The target is YugN, an uncharacterized protein from Bacillus subtilis.

Target sequence: MIPIPSAIDGQSFLLQELEQVMKPLGYVINGGWEYDHGYFDYKIDDRDGYLFLRIPVNAVQGSLDERGAAVRIGTPFMLRQVFQADVDDHAEGGPFQSLFNQFSEPERRDAEIDPAFLDIGASLVKELEDVLLH

Starting minibinder sequence: NLSSEEKEEEEKRESRIANRQVIRLMIKLVQYANAGESNEKIADIMEQILSIINEYPKFFSKRFLKDVKNVFLWVLKKIAQQ

Computed backbone of the complex, before any changes:
């Protein structure tokens, strides 16, 4: 994973407010939400695994599933995730690999990120700064 | 006294739309280069990006234009190696 330093790091928002801004920009709440932390993910590319810009958020008070939850943004980072060969060891499950990505968290390893996507990631973070910080 | 504030807000909105359009085109550009799409399709996306930048030059910061340049250089290097 490659961090992208940003002025949004450490800024606090109501989770509802953050969702209203970020979802129309193409971010989704990852299904791995915990009581006290989670992610907003922008899927940049989905060839040979997934390439994300990931915006971590942590609960300031209460839990993330509460109405009116406040969150603090962590350091944005880019991550390419590829699926391990152990899915191929279950050869009969090959066509269902994308279904497993939806409901399970198979063992993943970080992969190289094309330098052009790093520049795009920086521009996406700048877009977030402009929208969230004015 | 029609508001100069309203004109500034509309200009900010237009700037955000233009920046997002270029970002989405850059993603498509890199995807096409990685997929081995034809040079004609790649050049068409580059022309679309340059057209937006040339039409609205004040909307794009030096930092953003550097990112666009770096993406273009990477893509051109990628297709030259194919």
């Amino acid at each position: 994973m490659i961090p992208i330093p940003s002025a949004i790091d450490g800024q606090s928002f109501l989770l509802q407010e953050l969702e209203q801004v970020m979802k129309p920009l193409g971010y989704v709440i990852n299904g791995g939400w915990e009581y006290d932390h989670g992610y907003f993910d922008y899927k940049i590319d989905d060839r040979d695994g997934y390439l994300f810009l990931r915006i971590p958020v942590n609960a300031v008070q209460g839990s993330l599933d509460e109405r009116g939850a406040a969150v603090r943004i962590g350091t944005p980072f880019m991550l390419r995730q590829v699926f391990q060969a152990d899915v191929d060891d279950h050869a009969e499950g090959g066509p269902f690999q994308s279904l497993f990505n939806q409901f399970s968290e198979p063992e993943r390893r970080d992969a190289e990120i094309d330098p052009a996507f790093l520049d795009i990631g920086a521009s996406l973070v700048k877009e977030l700064e402009d929208v969230l910080l004015h | 006294n029609l508001s100069s504030e309203e004109k500034e807000e509309e200009e900010k909105r237009e700037s955000r739309i233009a920046n997002r359009q270029v970002i989405r085109l850059m993603i498509k550009l890199v995807q096409y280069a990685n997929a081995g799409e034809s040079n004609e399709k790649i050049a068409d996306i580059m022309e679309q990006i340059l057209s937006i930048i040339n039409e609205y030059p004040k909307f794009f910061s030096k930092r953003f234009l550097k990112d666009v340049k770096n993406v273009f250089l990477w893509v051109l290097k990628k297709i030259a190696q194919q």

All structures and outcomes below came from computational prediction, and none was measured.

Round 1 made two replacements in the starting design, R20H in helix 1 and W74L in helix 3. R20 had formed a salt bridge with target E127, rested on L25 and hydrogen bonded to the P24 backbone, while W74 had covered target D114, P115 and A116. The pair ranked better and became the reference, the best design so far and the basis for further changes. H20 lay against target L25 and hydrogen bonded to E127. L74 kept target P115 and A116, and binder K78 gained a salt bridge with target D114. The smaller leucine may have made room for that bridge, but neither replacement was tested alone.

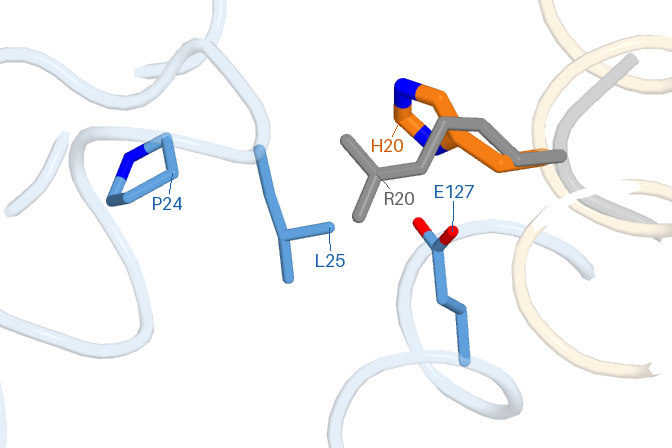
R20H beside target P24, L25 and E127, with the old side chain in gray, the new one in orange and target residues in blue. Each close-up shows one of several predicted models, with close polar atoms joined by dashes; some don't hold up in repeat predictions, and the text doesn't count them.

Round 2 tried N34Q, lengthening a helix 1 amide that had hydrogen bonded to target D114. This was predicted to weaken binding and was dropped. Q34 still bonded to target D114 and also reached R47 and F117, while binder I27 lost touch with target Y42. The longer side chain may have nudged the helix, although the contacts did not clearly explain the decline.

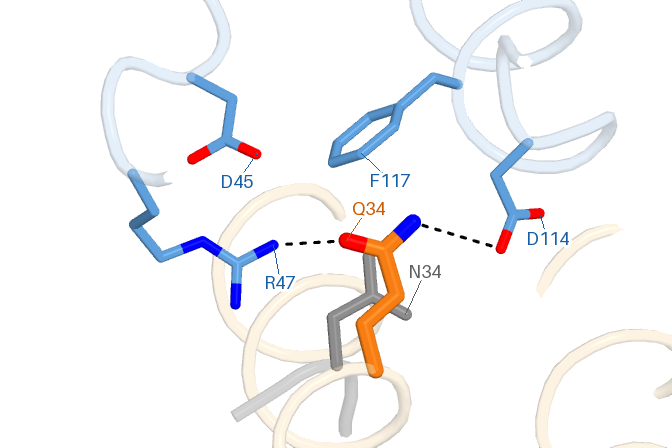
N34Q with target D45, R47, D114 and F117.

Round 3 combined M26I and Q31H in helix 1. M26 had leaned on target I120, and Q31 had hydrogen bonded to target D45 and the I44 backbone. The variant ranked far worse and was set aside. It could not be placed reliably on the target, so its contacts were unknown. A branched isoleucine may have fitted poorly where flexible methionine had been, or histidine may have failed to reproduce the glutamine's hydrogen bonds.

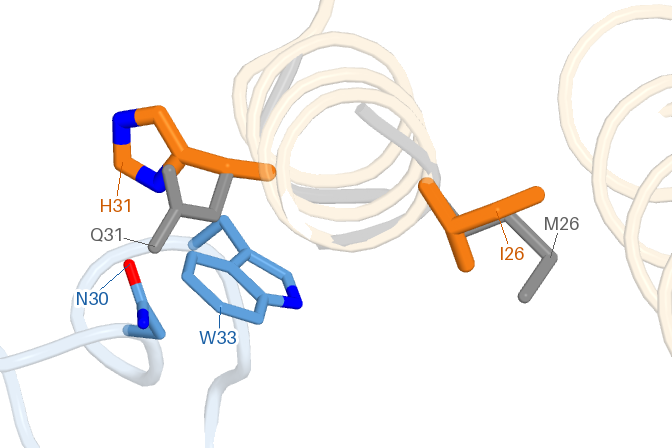
Q31H and M26I with target N30 and W33, the old binder superimposed on the new pose.

In round 4, V30K replaced a helix 1 valine that had nestled against target A116 and F117. The result was expected to be a far weaker binder, and valine stayed. No dependable binding arrangement emerged. The likely reason was that a long, charged side chain could neither fit this small nonpolar patch nor stay hydrated there.

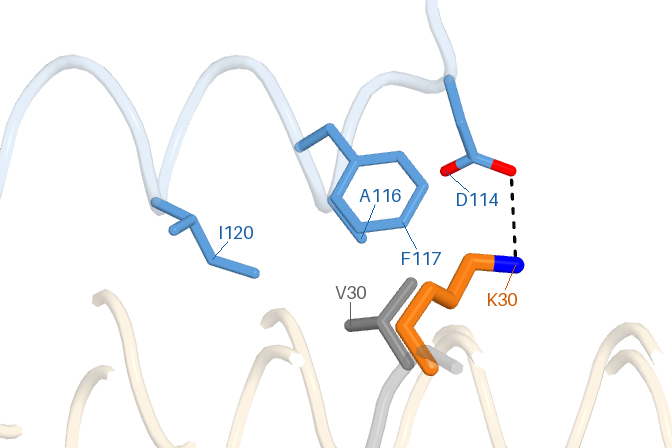
V30K with target D114, A116, F117 and I120.

Round 5 paired H20I with V30I in helix 1. H20 had contacted target L25 and E127, and V30 had sat on target A116 and F117. Together they were predicted to be severely damaging, and neither was kept. The binder adopted a different pose, with I20 against target V28, D41 and K43, and I30 among target F83, F100 and F103. Loss of the polar partner for E127, crowding at binder position 30, or both may have disfavored the original site.

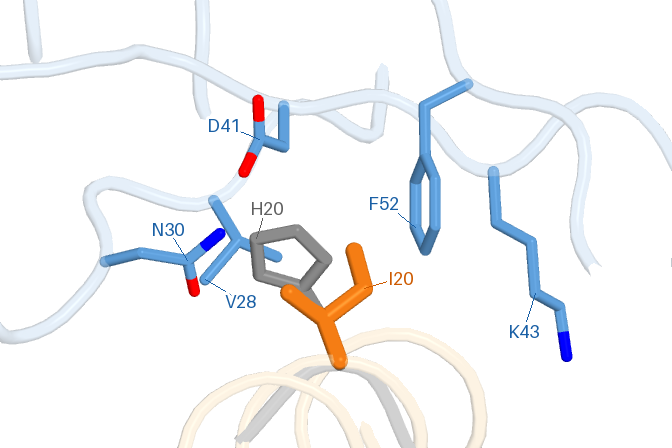
H20I with target V28, N30, D41, K43 and F52, the old binder superimposed on the new pose.

Round 6 brought back arginine with H20R and added R24Q one turn along helix 1. H20 had hydrogen bonded to target E127, and R24 to target Y42. This design ranked far better and became the reference. R20 regained its salt bridge with target E127 and bonded to the L25 backbone, Q24 kept the bond to target Y42, and binder Q31 settled against target R47. Glutamine may have supplied the hydrogen bond without an unneeded charge, while arginine suited the acidic E127. Their separate contributions were not resolved.

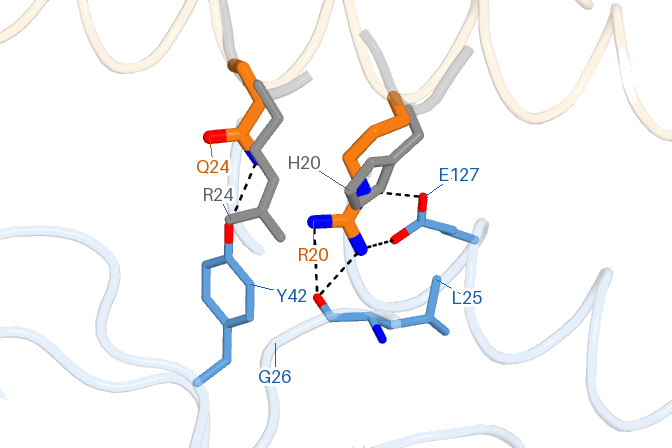
H20R and R24Q with target L25, G26, Y42 and E127.

Round 7 introduced I27A in helix 1 and K78H in helix 3. I27 had pressed against target I44 and I120, and K78 had paired with target D114. The combination was predicted to weaken binding greatly and was discarded. The binder's position became too uncertain for contacts to be assigned. Alanine probably left a gap between the target isoleucines, though the loss of the lysine could also have mattered.

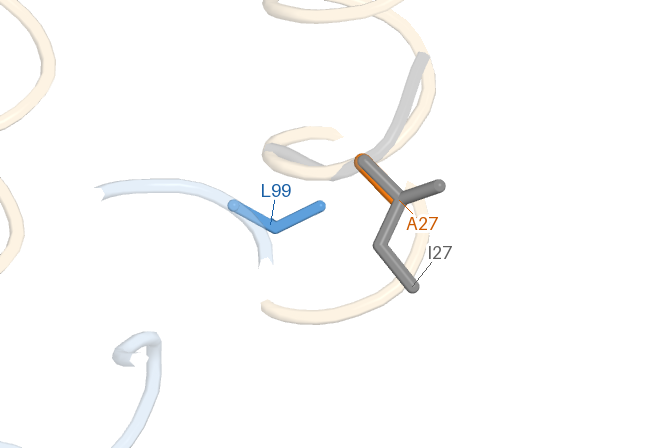
I27A with target L99, the old binder superimposed on the new pose.

Round 8 tested A35Q at a helix 1 position that had only grazed target R47. The replacement was predicted to be tolerated, with no real change in rank, and the reference stood. Q35 lay along target R47 and hydrogen bonded to it, but binder Q31 stopped packing there. One contact may simply have been traded for another.

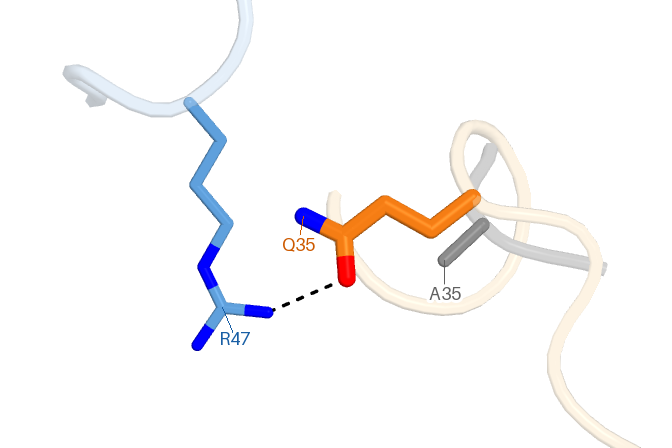
A35Q with target R47.

Round 9 joined Y32D in helix 1 with K78Y in helix 3. Y32 had scarcely reached target R47, whereas K78 had formed the salt bridge with target D114. The variant ranked about the same and was not adopted. D32 remained marginal, and Y78 found no consistent partner. Elsewhere, binder I23, Q31 and R63 gained contacts with target E127, R47 and E129, respectively. The K78 bridge therefore appeared dispensable, which made I27A the likelier cause of the round 7 result.

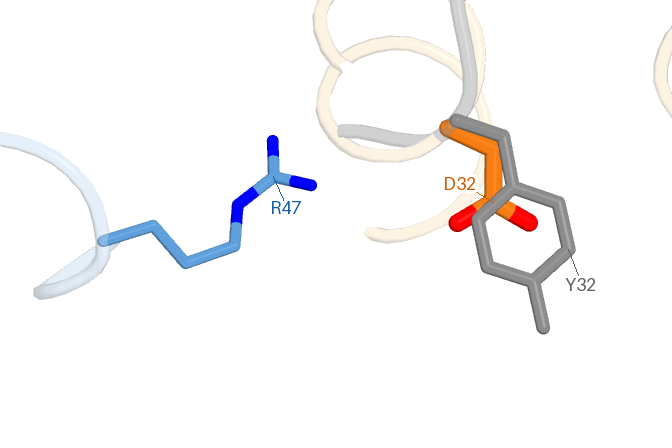
Y32D with target R47.

Round 10 made the single replacement F64N in helix 3, where the phenylalanine had rested on target S123. It was predicted to strengthen binding and gave the new reference. N64 only brushed target K126, but neighboring binder R63 gained a backbone hydrogen bond with target K126 and a salt bridge with E129. Binder I23 also reached target E127. Removing a bulky ring from a polar surface may have let helix 3 sit more comfortably. Some of the same contacts had appeared in round 9 without benefit, so they were at most a partial explanation.

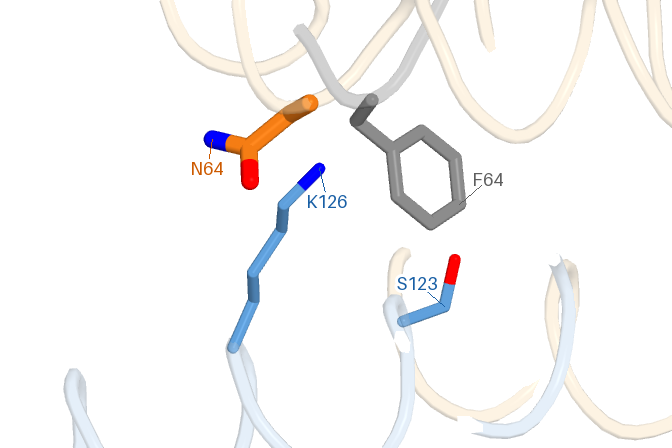
F64N with target S123 and K126.

Round 11 reversed a helix 3 charge with R63E. R63 had bridged to target E129 and bonded with K126, while lying close to that lysine's positive charge. The rank was essentially unchanged, and arginine was retained. E63 still touched target K126, but the bridge was gone and binder D67 lost some contact with the target. Relief of repulsion near K126 may have offset those losses.

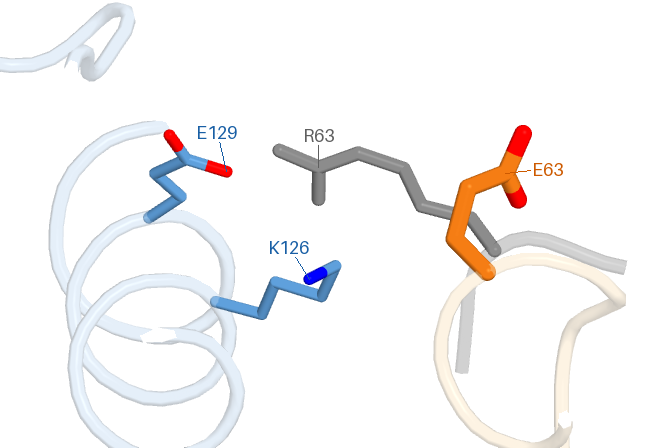
R63E with target K126 and E129.

In round 12, helix 3 received D67F and N70R. D67 had hydrogen bonded to target S123, formed a salt bridge with K126 and lain against D119 and A122. N70 had hydrogen bonded to target D119. This variant was expected to be a weaker binder and went no further. F67 made only packing contacts, with target A122, S123 and K126, and R70 formed a salt bridge with target D119. Binder R63 lost its hold on target K126 and E129. The new bridge seemingly did not repay the polar contacts lost, though either replacement could have been responsible.

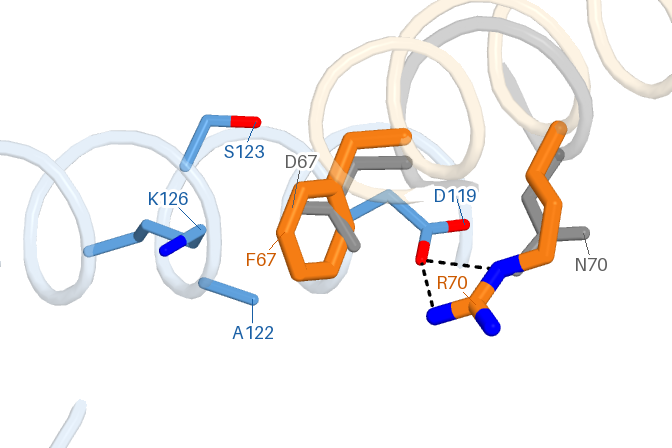
D67F and N70R with target D119, A122, S123 and K126.

Round 13 put K12H and R20K into helix 1. K12 had made only glancing contact with target H134, while R20 had bonded to the target's L25 backbone and paired with E127. The design ranked worse, leaving the reference in place. H12 had no lasting target contact. K20 preserved the hydrogen bond and salt bridge but no longer lay on target L25, and binder R63 lost its bonds with target K126 and E129. Because position 12 was peripheral, the loss of arginine's broad, flat end group was the more plausible cause.

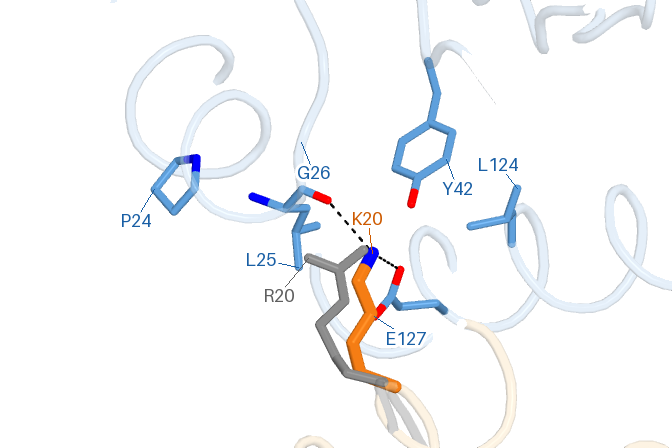
R20K with target P24, L25, G26, Y42, L124 and E127.

Round 14 examined D67Q in helix 3. The aspartate had bonded with target S123 and K126 while sitting near the similarly charged D119. The change was predicted to be neutral and was not carried forward. Q67 hydrogen bonded to target S123 and the A122 backbone but lacked the salt bridge, and binder R16 lost its bonds to target D130. Removing the charge plausibly eliminated attraction and repulsion in similar measure.

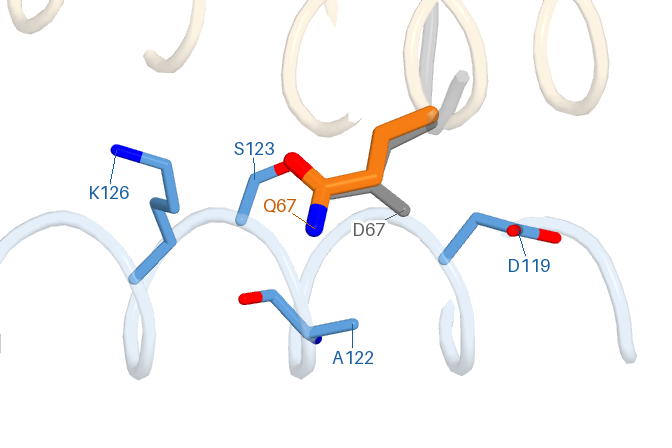
D67Q with target D119, A122, S123 and K126.

Round 15 combined N64R and D67T in helix 3. N64 had been just within reach of target K126, and D67 had contacted target D119, A122, S123 and K126. The pair ranked about level with the reference, which was kept. R64 skimmed target S123 and K126, and T67 touched only target D119. Along helix 1, some contacts were exchanged, with binder I27 moving from target I44 to Y42. The aspartate's polar network thus seemed replaceable, at least in this pairing.

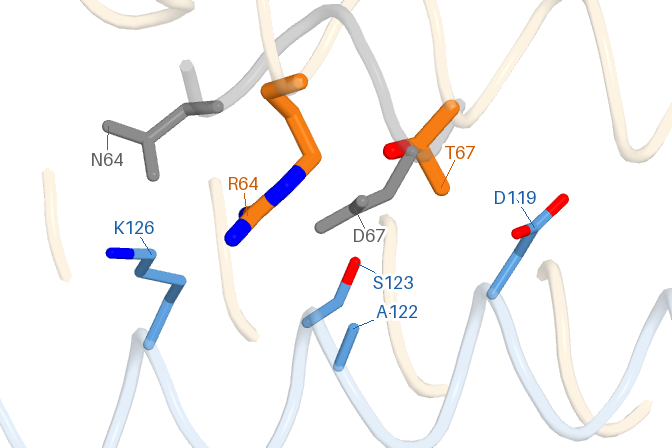
D67T and N64R with target D119, A122, S123 and K126.

The best design overall came from round 10. It carried R24Q, F64N and W74L, with position 20 back to arginine. It ranked far better than the start, and its interface was predicted with confidence.

Final sequence: NLSSEEKEEEEKRESRIANRQVIQLMIKLVQYANAGESNEKIADIMEQILSIINEYPKFFSKRNLKDVKNVFLLVLKKIAQQ

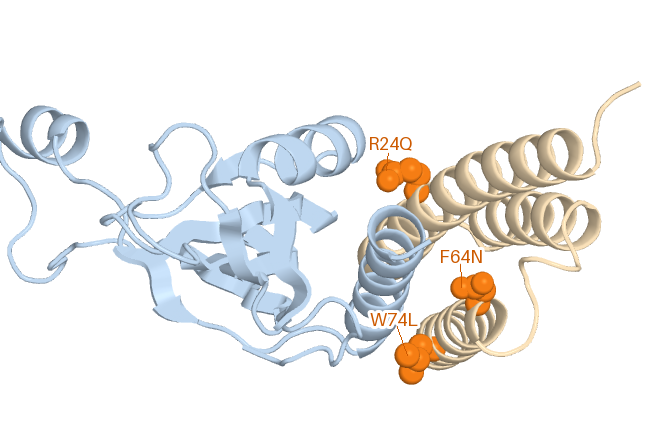
The final complex, with the target in pale blue, the binder in pale orange and the side chains from R24Q, F64N and W74L as orange spheres.

The predictions favored a nonpolar center on binder helix 1, with I23, M26, I27 and V30 covering target I44, A116, F117, I120 and L124. Every variant that altered position 26, 27 or 30 ranked far worse, although only V30K was tested alone. Around that center they favored polar side chains: arginine at 20 for target L25 and E127, glutamine at 24 for Y42, glutamine at 31 for D45 and R47, and asparagine rather than glutamine at 34 for D114.

On helix 3, the preferred design had leucine at 74 against target P115 and A116, asparagine instead of phenylalanine at 64, and polar residues at 67 and 70 facing target D119 to K126. Binder positions 32, 35, 63 and 78 accepted replacements with little predicted effect, and extra hydrogen bonds or salt bridges did not reliably help. The predictions argued most clearly against a lysine at 30 and, less certainly because these came in pairs, against shrinking I27, swapping R20 for lysine or isoleucine, and placing an aromatic ring at 67.